Client: My target is a secretion system C-terminal sorting domain-containing protein from Bacteroidota, possibly just one domain of it. How does my antibody Fv sit on it?

Target: MIKKLLCVMLFLLSYGWTEAQQIATTTDNPLPLEEQLSFYPNPAKEEVQLTNTTGDLVECTVFNILGDKVVSKSLASVQTDLSLEHVPSGVYIVAFYYKGQTITERLIKE

Starting Fv: VH: EVQLVESGAEVKKPGSSVKVSCMASGGIFNSYVFSWVRQAPGQGLEWMGGILLILGKINYAQKFQGRVTITADASTSTVYMELSSLRSEDTAVYYCARANPFAPPGEPRKGLDVWGQGTTVTVSS VL: QSALTQPASLSGSPGQSITISCSGSSSDISSGYKISWYQQHPGKAPKLIIYDVSNRPSGVSDRLSGSKSGTTASLTISGLQAEDEADYYCSSSRLGLKIVFGGGTKLTVL

Co-folded model of the target and the binder:
Amino acid sequence: MIKKLLCVMLFLLSYGWTEAQQIATTTDNPLPLEEQLSFYPNPAKEEVQLTNTTGDLVECTVFNILGDKVVSKSLASVQTDLSLEHVPSGVYIVAFYYKGQTITERLIKE
Amino acid sequence: EVQLVESGAEVKKPGSSVKVSCMASGGIFNSYVFSWVRQAPGQGLEWMGGILLILGKINYAQKFQGRVTITADASTSTVYMELSSLRSEDTAVYYCARANPFAPPGEPRKGLDVWGQGTTVTVSS
Amino acid sequence: QSALTQPASLSGSPGQSITISCSGSSSDISSGYKISWYQQHPGKAPKLIIYDVSNRPSGVSDRLSGSKSGTTASLTISGLQAEDEADYYCSSSRLGLKIVFGGGTKLTVL
């Protein structure tokens, strides 16, 4: 069985994540959530790429420093582009929502 | 599961200071507003101040301005409240609590949805 | 200034409905303010039961409901039970960083 391929890159059959069988070990230890959800570049000019490696749908919202929602995006892919073309220059908060957790990071829009 | 665990009870003399800690576990520390709320025996809830770490913003209630200091240490996920020039009327239970100011899409902002167990501070001679 | 006025105490019988009022000035309750309600049992920390006037957090009974009319917010508890005997606080908040609590209402179930 192709263990290293199956533990990291593998897409087992939808009901059978067991293809990577068996090395004790399907790894039970995914990357920390804050490493699975990110964006770049920062500072950003006209857009950012949002990264989602959780394998699930993740919602993302950008807030201004007053707490107003500026733009929202559903992250169904590993990489999703988010346009900032009409977003004024300044400091913003990017929030990702996954399994009841909110992960935030500062965004500097040039 | 998010929890806020506060430091133990304190007995202080008038004129001294107290520093109460609040350690957050199970969640992203920098994403929240942390507030300090006190309750004197038999009295209501009284907001003292709050801190939003991601923006470095701190706000104090007017009544406590100049006597209260709120700080945080992200490396230990801990928020602190220090109250100086203690008087007998500062005898109270001191709560830390948090709110998420960044509501999910389609949801309104919540209030203080996670609370510590409270720290009893007794000021007596 | 303490801007939110609640009755100091109320009582009701099991099975009844009771409404706790929270009145403020137009500057404390009117537009831009987020009204929340907290329940506190003796010796325990407060618990959020209503936020943004009328929303219930997960795990809060649908017997509890909130509303607002003019400068008065209301918490209604239907089908009173012994476990509803507690202190209740309304609060108003602007932008999450400034909070005002009402004086509290002691609810007795007789």

Consultant: All structures and outcomes here are computational predictions, not assay results. Numbering is sequential along each chain; H: marks heavy, L: light, and unprefixed residues are the target's.

The heavy chain lies against the target's strands and neighbouring loops. In CDR-H1, H:I28 touches I103, and H:S31 hydrogen-bonds to T102 and T104. In CDR-H2, H:I54 and H:L55 meet at I93. CDR-H3 sets H:F102 against F63, I93 and T104, and hydrogen-bonds to T102, Y97, K69 and G67. This design is our first baseline.

Client: Would a mutant with H:A103F and H:G106F lose grip?

Consultant: Yes, its predicted grip loosens, and no reliable pose emerges. H:A103 bonds to Y97 through its backbone, while H:G106 only grazes K69. Two bulky rings may distort CDR-H3, but neither can be blamed individually.

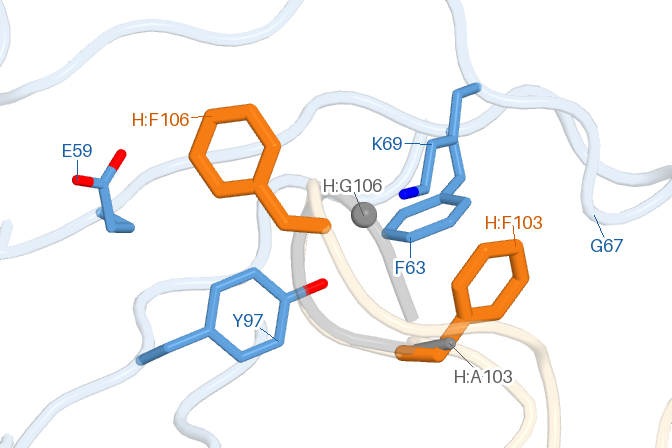
H:A103F and H:G106F near K69 and Y97, with old side chains gray, new ones orange and target residues blue. The close-ups each come from a single predicted structure, whose polar contacts are dashed; a bond that most other predictions lack is treated as absent in the text.

Client: How does H:P104L alter recognition?

Consultant: Predicted recognition worsens sharply, leaving the pose uncertain. The proline rests on Y97 and makes a backbone hydrogen bond to K69. Leucine is also nonpolar, but lacks the ring that probably holds this turn in shape.

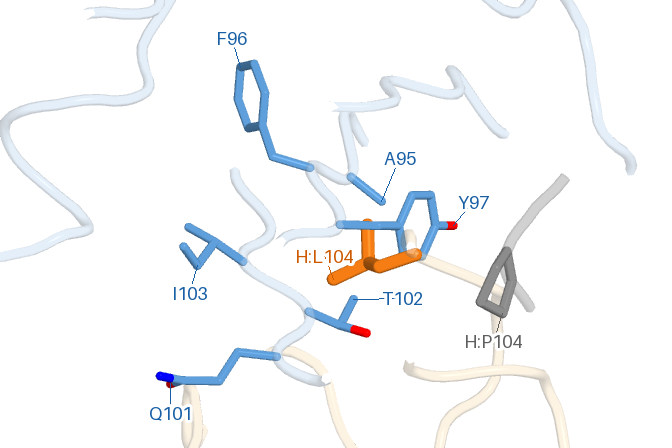
H:P104L near A95 and Y97, overlaid on the earlier pose.

Client: Could H:F102L cost some grip?

Consultant: Yes, a great deal in the model, with no dependable pose. Phenylalanine spreads across F63, I93 and T104, its backbone bonding to Y97. Leucine probably cannot cover that largely hydrophobic patch as a flat ring does.

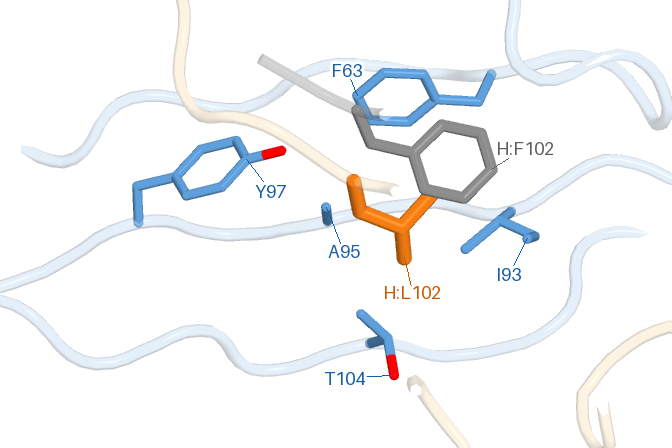
H:F102L beside F63, I93 and T104.

Client: Would H:F102I loosen the hold?

Consultant: Yes, the predicted hold weakens, though less severely, and placement is again uncertain. Two aliphatic substitutes now suggest that this patch needs aromatic size and shape as well as hydrophobicity.

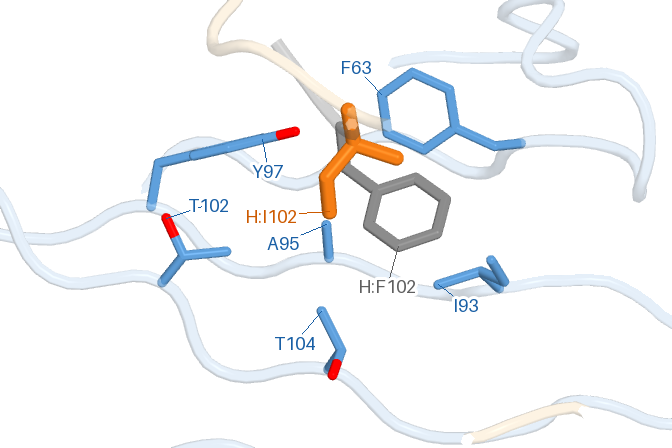
H:F102I among F63, I93, A95 and T104.

Client: What does H:I28W do to recognition?

Consultant: Predicted recognition improves. Isoleucine touches only I103; tryptophan keeps that contact and reaches E34 in a helix. Its broad ring plausibly buries more surface. This mutant becomes the baseline.

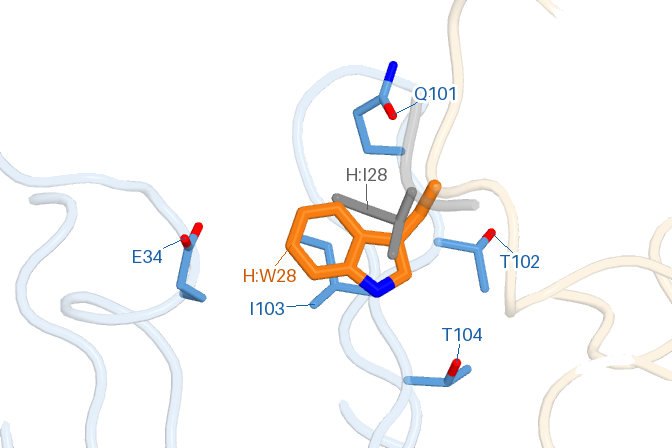
H:I28W near E34 and I103.

Client: Could H:W28L with H:A103L cost grip?

Consultant: Yes, the computed grip loosens greatly, without a trustworthy pose. The pair removes the ring spanning E34 and I103 and adds bulk where CDR-H3 bonds to Y97. Either could be responsible.

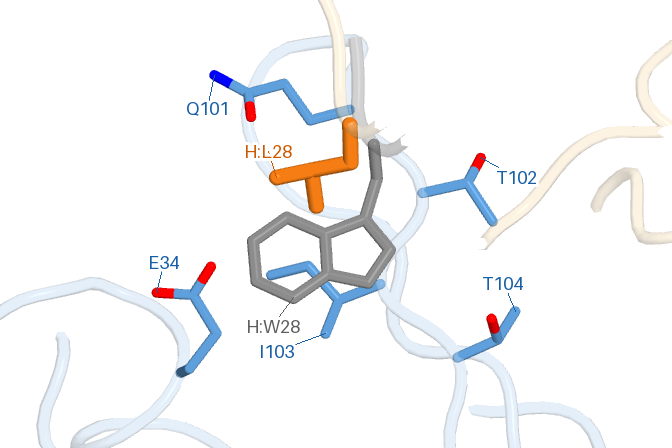
H:W28L near E34 and I103.

Client: Would the H:L55Y mutant lose grip?

Consultant: Yes, heavily, by prediction, and it has no convincing placement. Leucine nestles against I65 and I93. Tyrosine may be too long or too polar for those nonpolar neighbours.

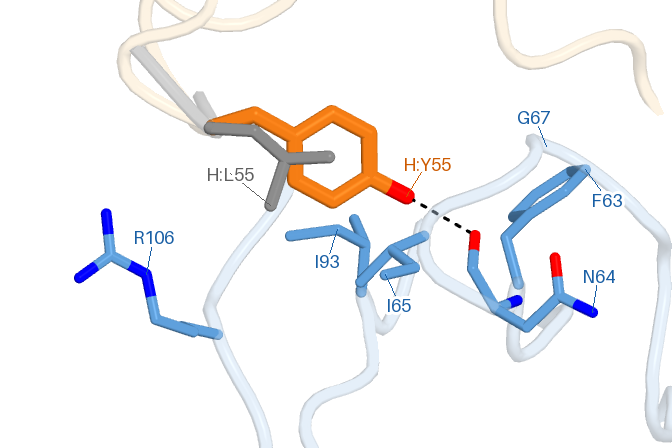
H:L55Y beside F63, I65 and I93.

Client: How does L:L95Y alter recognition?

Consultant: Predicted recognition is essentially unchanged. Both side chains at this CDR-L3 position touch L66, while elsewhere H:R109 loses its hydrogen bond to the G67 backbone. The ring brings no net advantage, so the baseline stays.

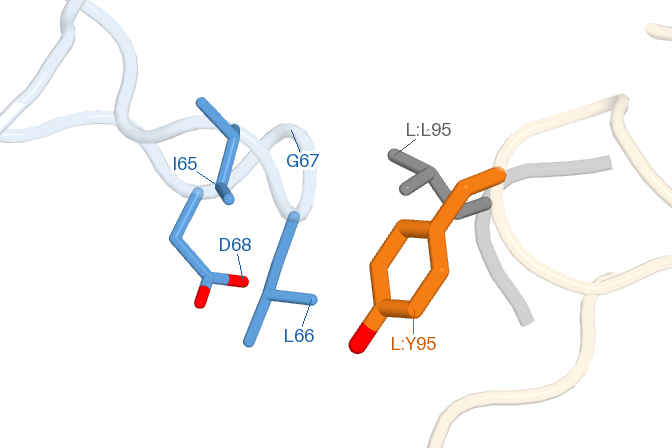
L:L95Y beside L66 and G67.

Client: Could H:L55A cost some grip?

Consultant: Yes, the modelled grip loosens drastically, and the pose is unresolved. Alanine is probably too short to reach I65 and I93. Together with the tyrosine result, that suggests a space suited to a medium-sized hydrophobic side chain.

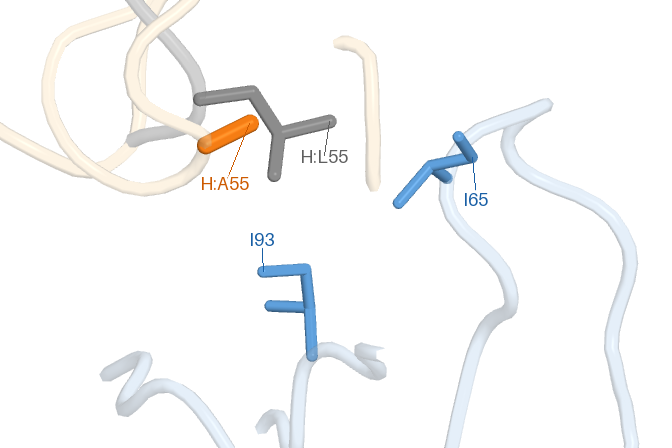
H:L55A near I65 and I93.

Client: If H:S31D were made, would it lose grip?

Consultant: Yes, the predicted loss is large, with no credible pose. Serine fits against T102, hydrogen-bonding to its backbone and to T104. Aspartate cannot donate a hydrogen bond as the hydroxyl does, and may bury an unpaired charge.

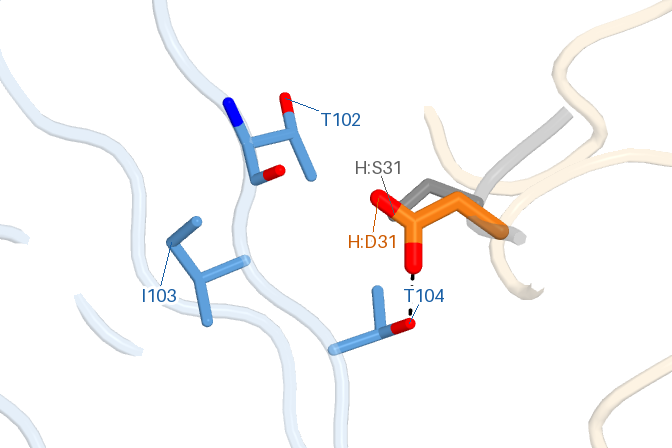
H:S31D beside T102, I103 and T104.

Client: How does H:N100H affect recognition?

Consultant: Predicted recognition worsens. Histidine keeps asparagine's hydrogen bond to T102 and also presses against that residue. Elsewhere, H:I54 gains contact with E105 and H:P105 loses E59. These changes do not clearly explain the decline.

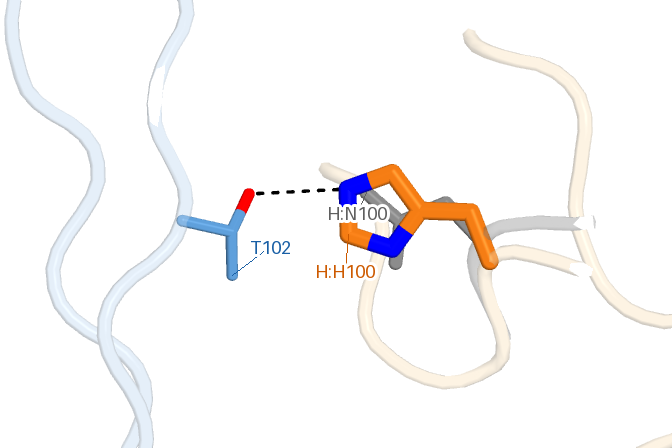
H:N100H beside T102.

Client: Could H:G56D cost grip?

Consultant: No, the predicted grip tightens. Glycine has no lasting contact, whereas aspartate forms a salt bridge with R106, and H:W28 also picks up L33. Pairing opposite charges beside the hydrophobic patch probably helps. This is the new baseline.

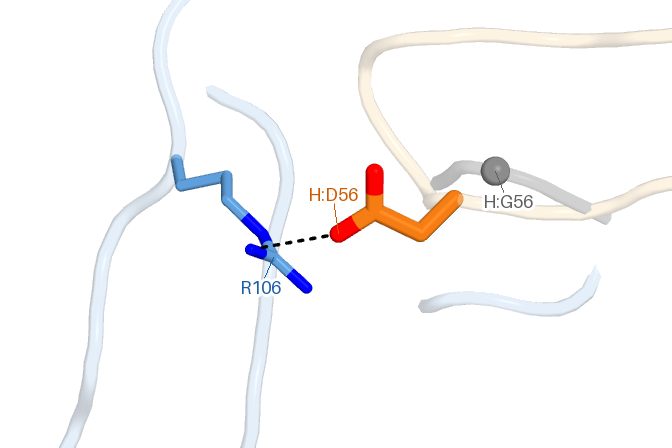
H:G56D beside R106.

Client: Would the L:L95P mutant lose grip?

Consultant: No, its computed grip stays about the same, although proline gives up the contact with L66. With tyrosine also neutral, that contact seems to contribute little. Leucine stays.

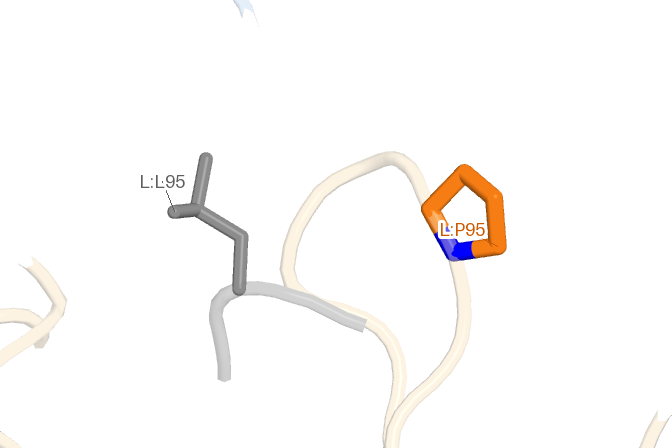
L:L95P, with the old binder overlaid on the new pose and no target residue close enough to draw.

Client: How do H:F34Y and H:I54V together alter recognition?

Consultant: Predicted recognition improves. Neither residue at H:34 steadily touches the target. Valine keeps isoleucine's packing on I93, T104 and E105, but trades packing on R106 for a backbone hydrogen bond to it. The smaller side chain may let the loop settle closer, though the mutations' effects cannot be separated. Both join the baseline.

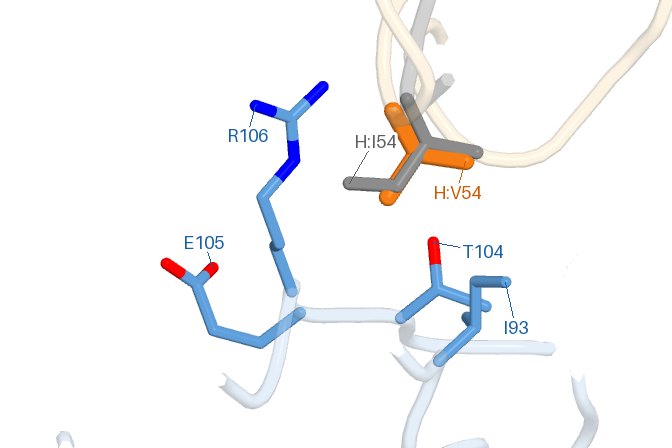
H:I54V beside I93, T104, E105 and R106.

Client: Could L:I29F cost some grip?

Consultant: No, the predicted grip remains much as before. Neither side chain in this CDR-L1 position engages the target. The bond from H:R109 to G67 disappears, again with little apparent cost. The baseline is unchanged.

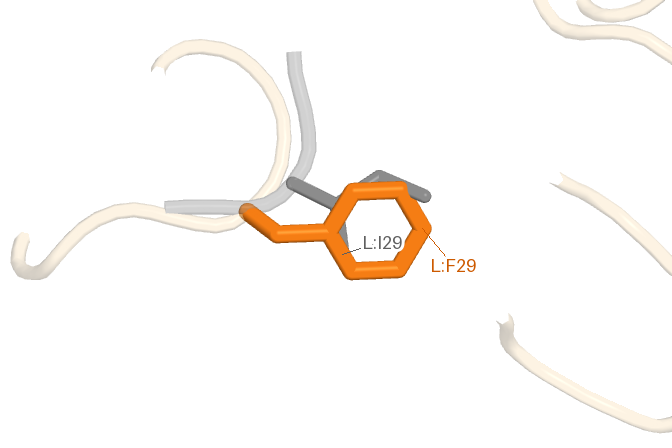
L:I29F, with no target residue close enough to draw.

Client: Would H:F102D loosen the hold?

Consultant: Yes, the modelled hold is far weaker, with no settled pose. Aspartate removes the ring covering F63, I93 and T104 and offers a charge to a largely nonpolar surface. That fits the preference for a ring suggested by leucine and isoleucine.

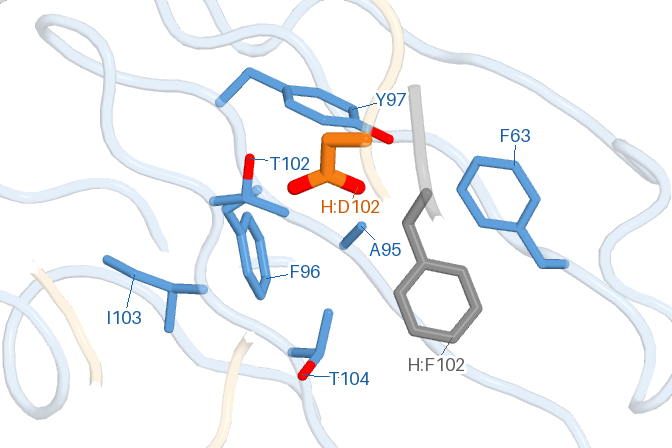
H:F102D near F63, A95 and T104, overlaid on the earlier pose.

Client: How does H:K110N alter recognition?

Consultant: Predicted recognition improves, and this mutant becomes the baseline. Neither lysine nor asparagine holds a target contact. Elsewhere, H:L55 loses I65, H:A103 loses its bond to Y97, and H:P105 stops touching Y97. The contacts do not explain the gain; an indirect effect on CDR-H3 is possible.

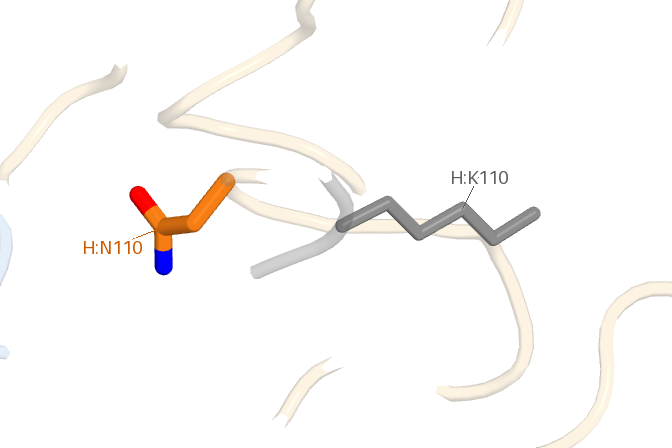
H:K110N, with the old binder overlaid on the new pose and no target residue close enough to draw.

Client: Which design comes out best overall?

Consultant: The one carrying H:I28W, H:F34Y, H:I54V, H:G56D and H:K110N. It is predicted to bind far better than the start, with a confidently modelled interface.

Final Fv: VH: EVQLVESGAEVKKPGSSVKVSCMASGGWFNSYVYSWVRQAPGQGLEWMGGILLVLDKINYAQKFQGRVTITADASTSTVYMELSSLRSEDTAVYYCARANPFAPPGEPRNGLDVWGQGTTVTVSS VL: QSALTQPASLSGSPGQSITISCSGSSSDISSGYKISWYQQHPGKAPKLIIYDVSNRPSGVSDRLSGSKSGTTASLTISGLQAEDEADYYCSSSRLGLKIVFGGGTKLTVL

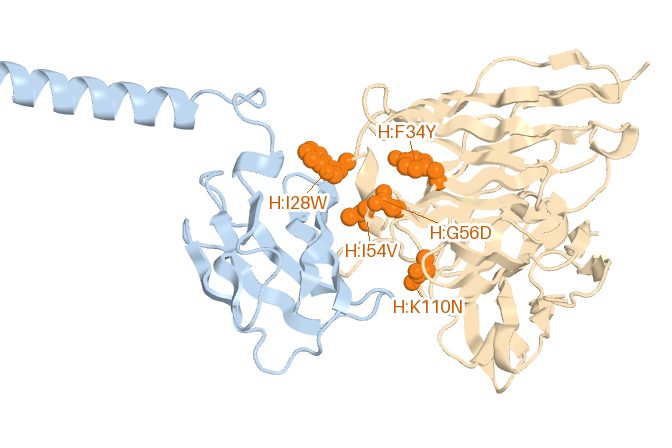
The final complex, target pale blue and binder pale orange, with side chains that differ from the start as orange spheres.

Client: What does this target want from a binder?

Consultant: The predictions favor close-fitting cover for the strand surface around F63, I93 and T104: an aromatic ring at H:102, a medium hydrophobe at H:55, and valine at H:54, though that is assessed only alongside H:Y34. They also favor a small hydroxyl at H:31 and asparagine at H:100 for bonding around T102, and proline at H:104 against Y97. Around this core, they reward tryptophan at H:28, spanning L33, E34 and I103, and an acid at H:56, facing R106. Asparagine is preferred to lysine at H:110 for unclear reasons, while the light-chain mutations make little difference.

They argue against removing the H:102 ring or H:104 proline, making H:55 much larger or smaller, and placing aspartate at H:31 or H:102. Bulk at H:103 is also suspect, although it appears only in double mutants.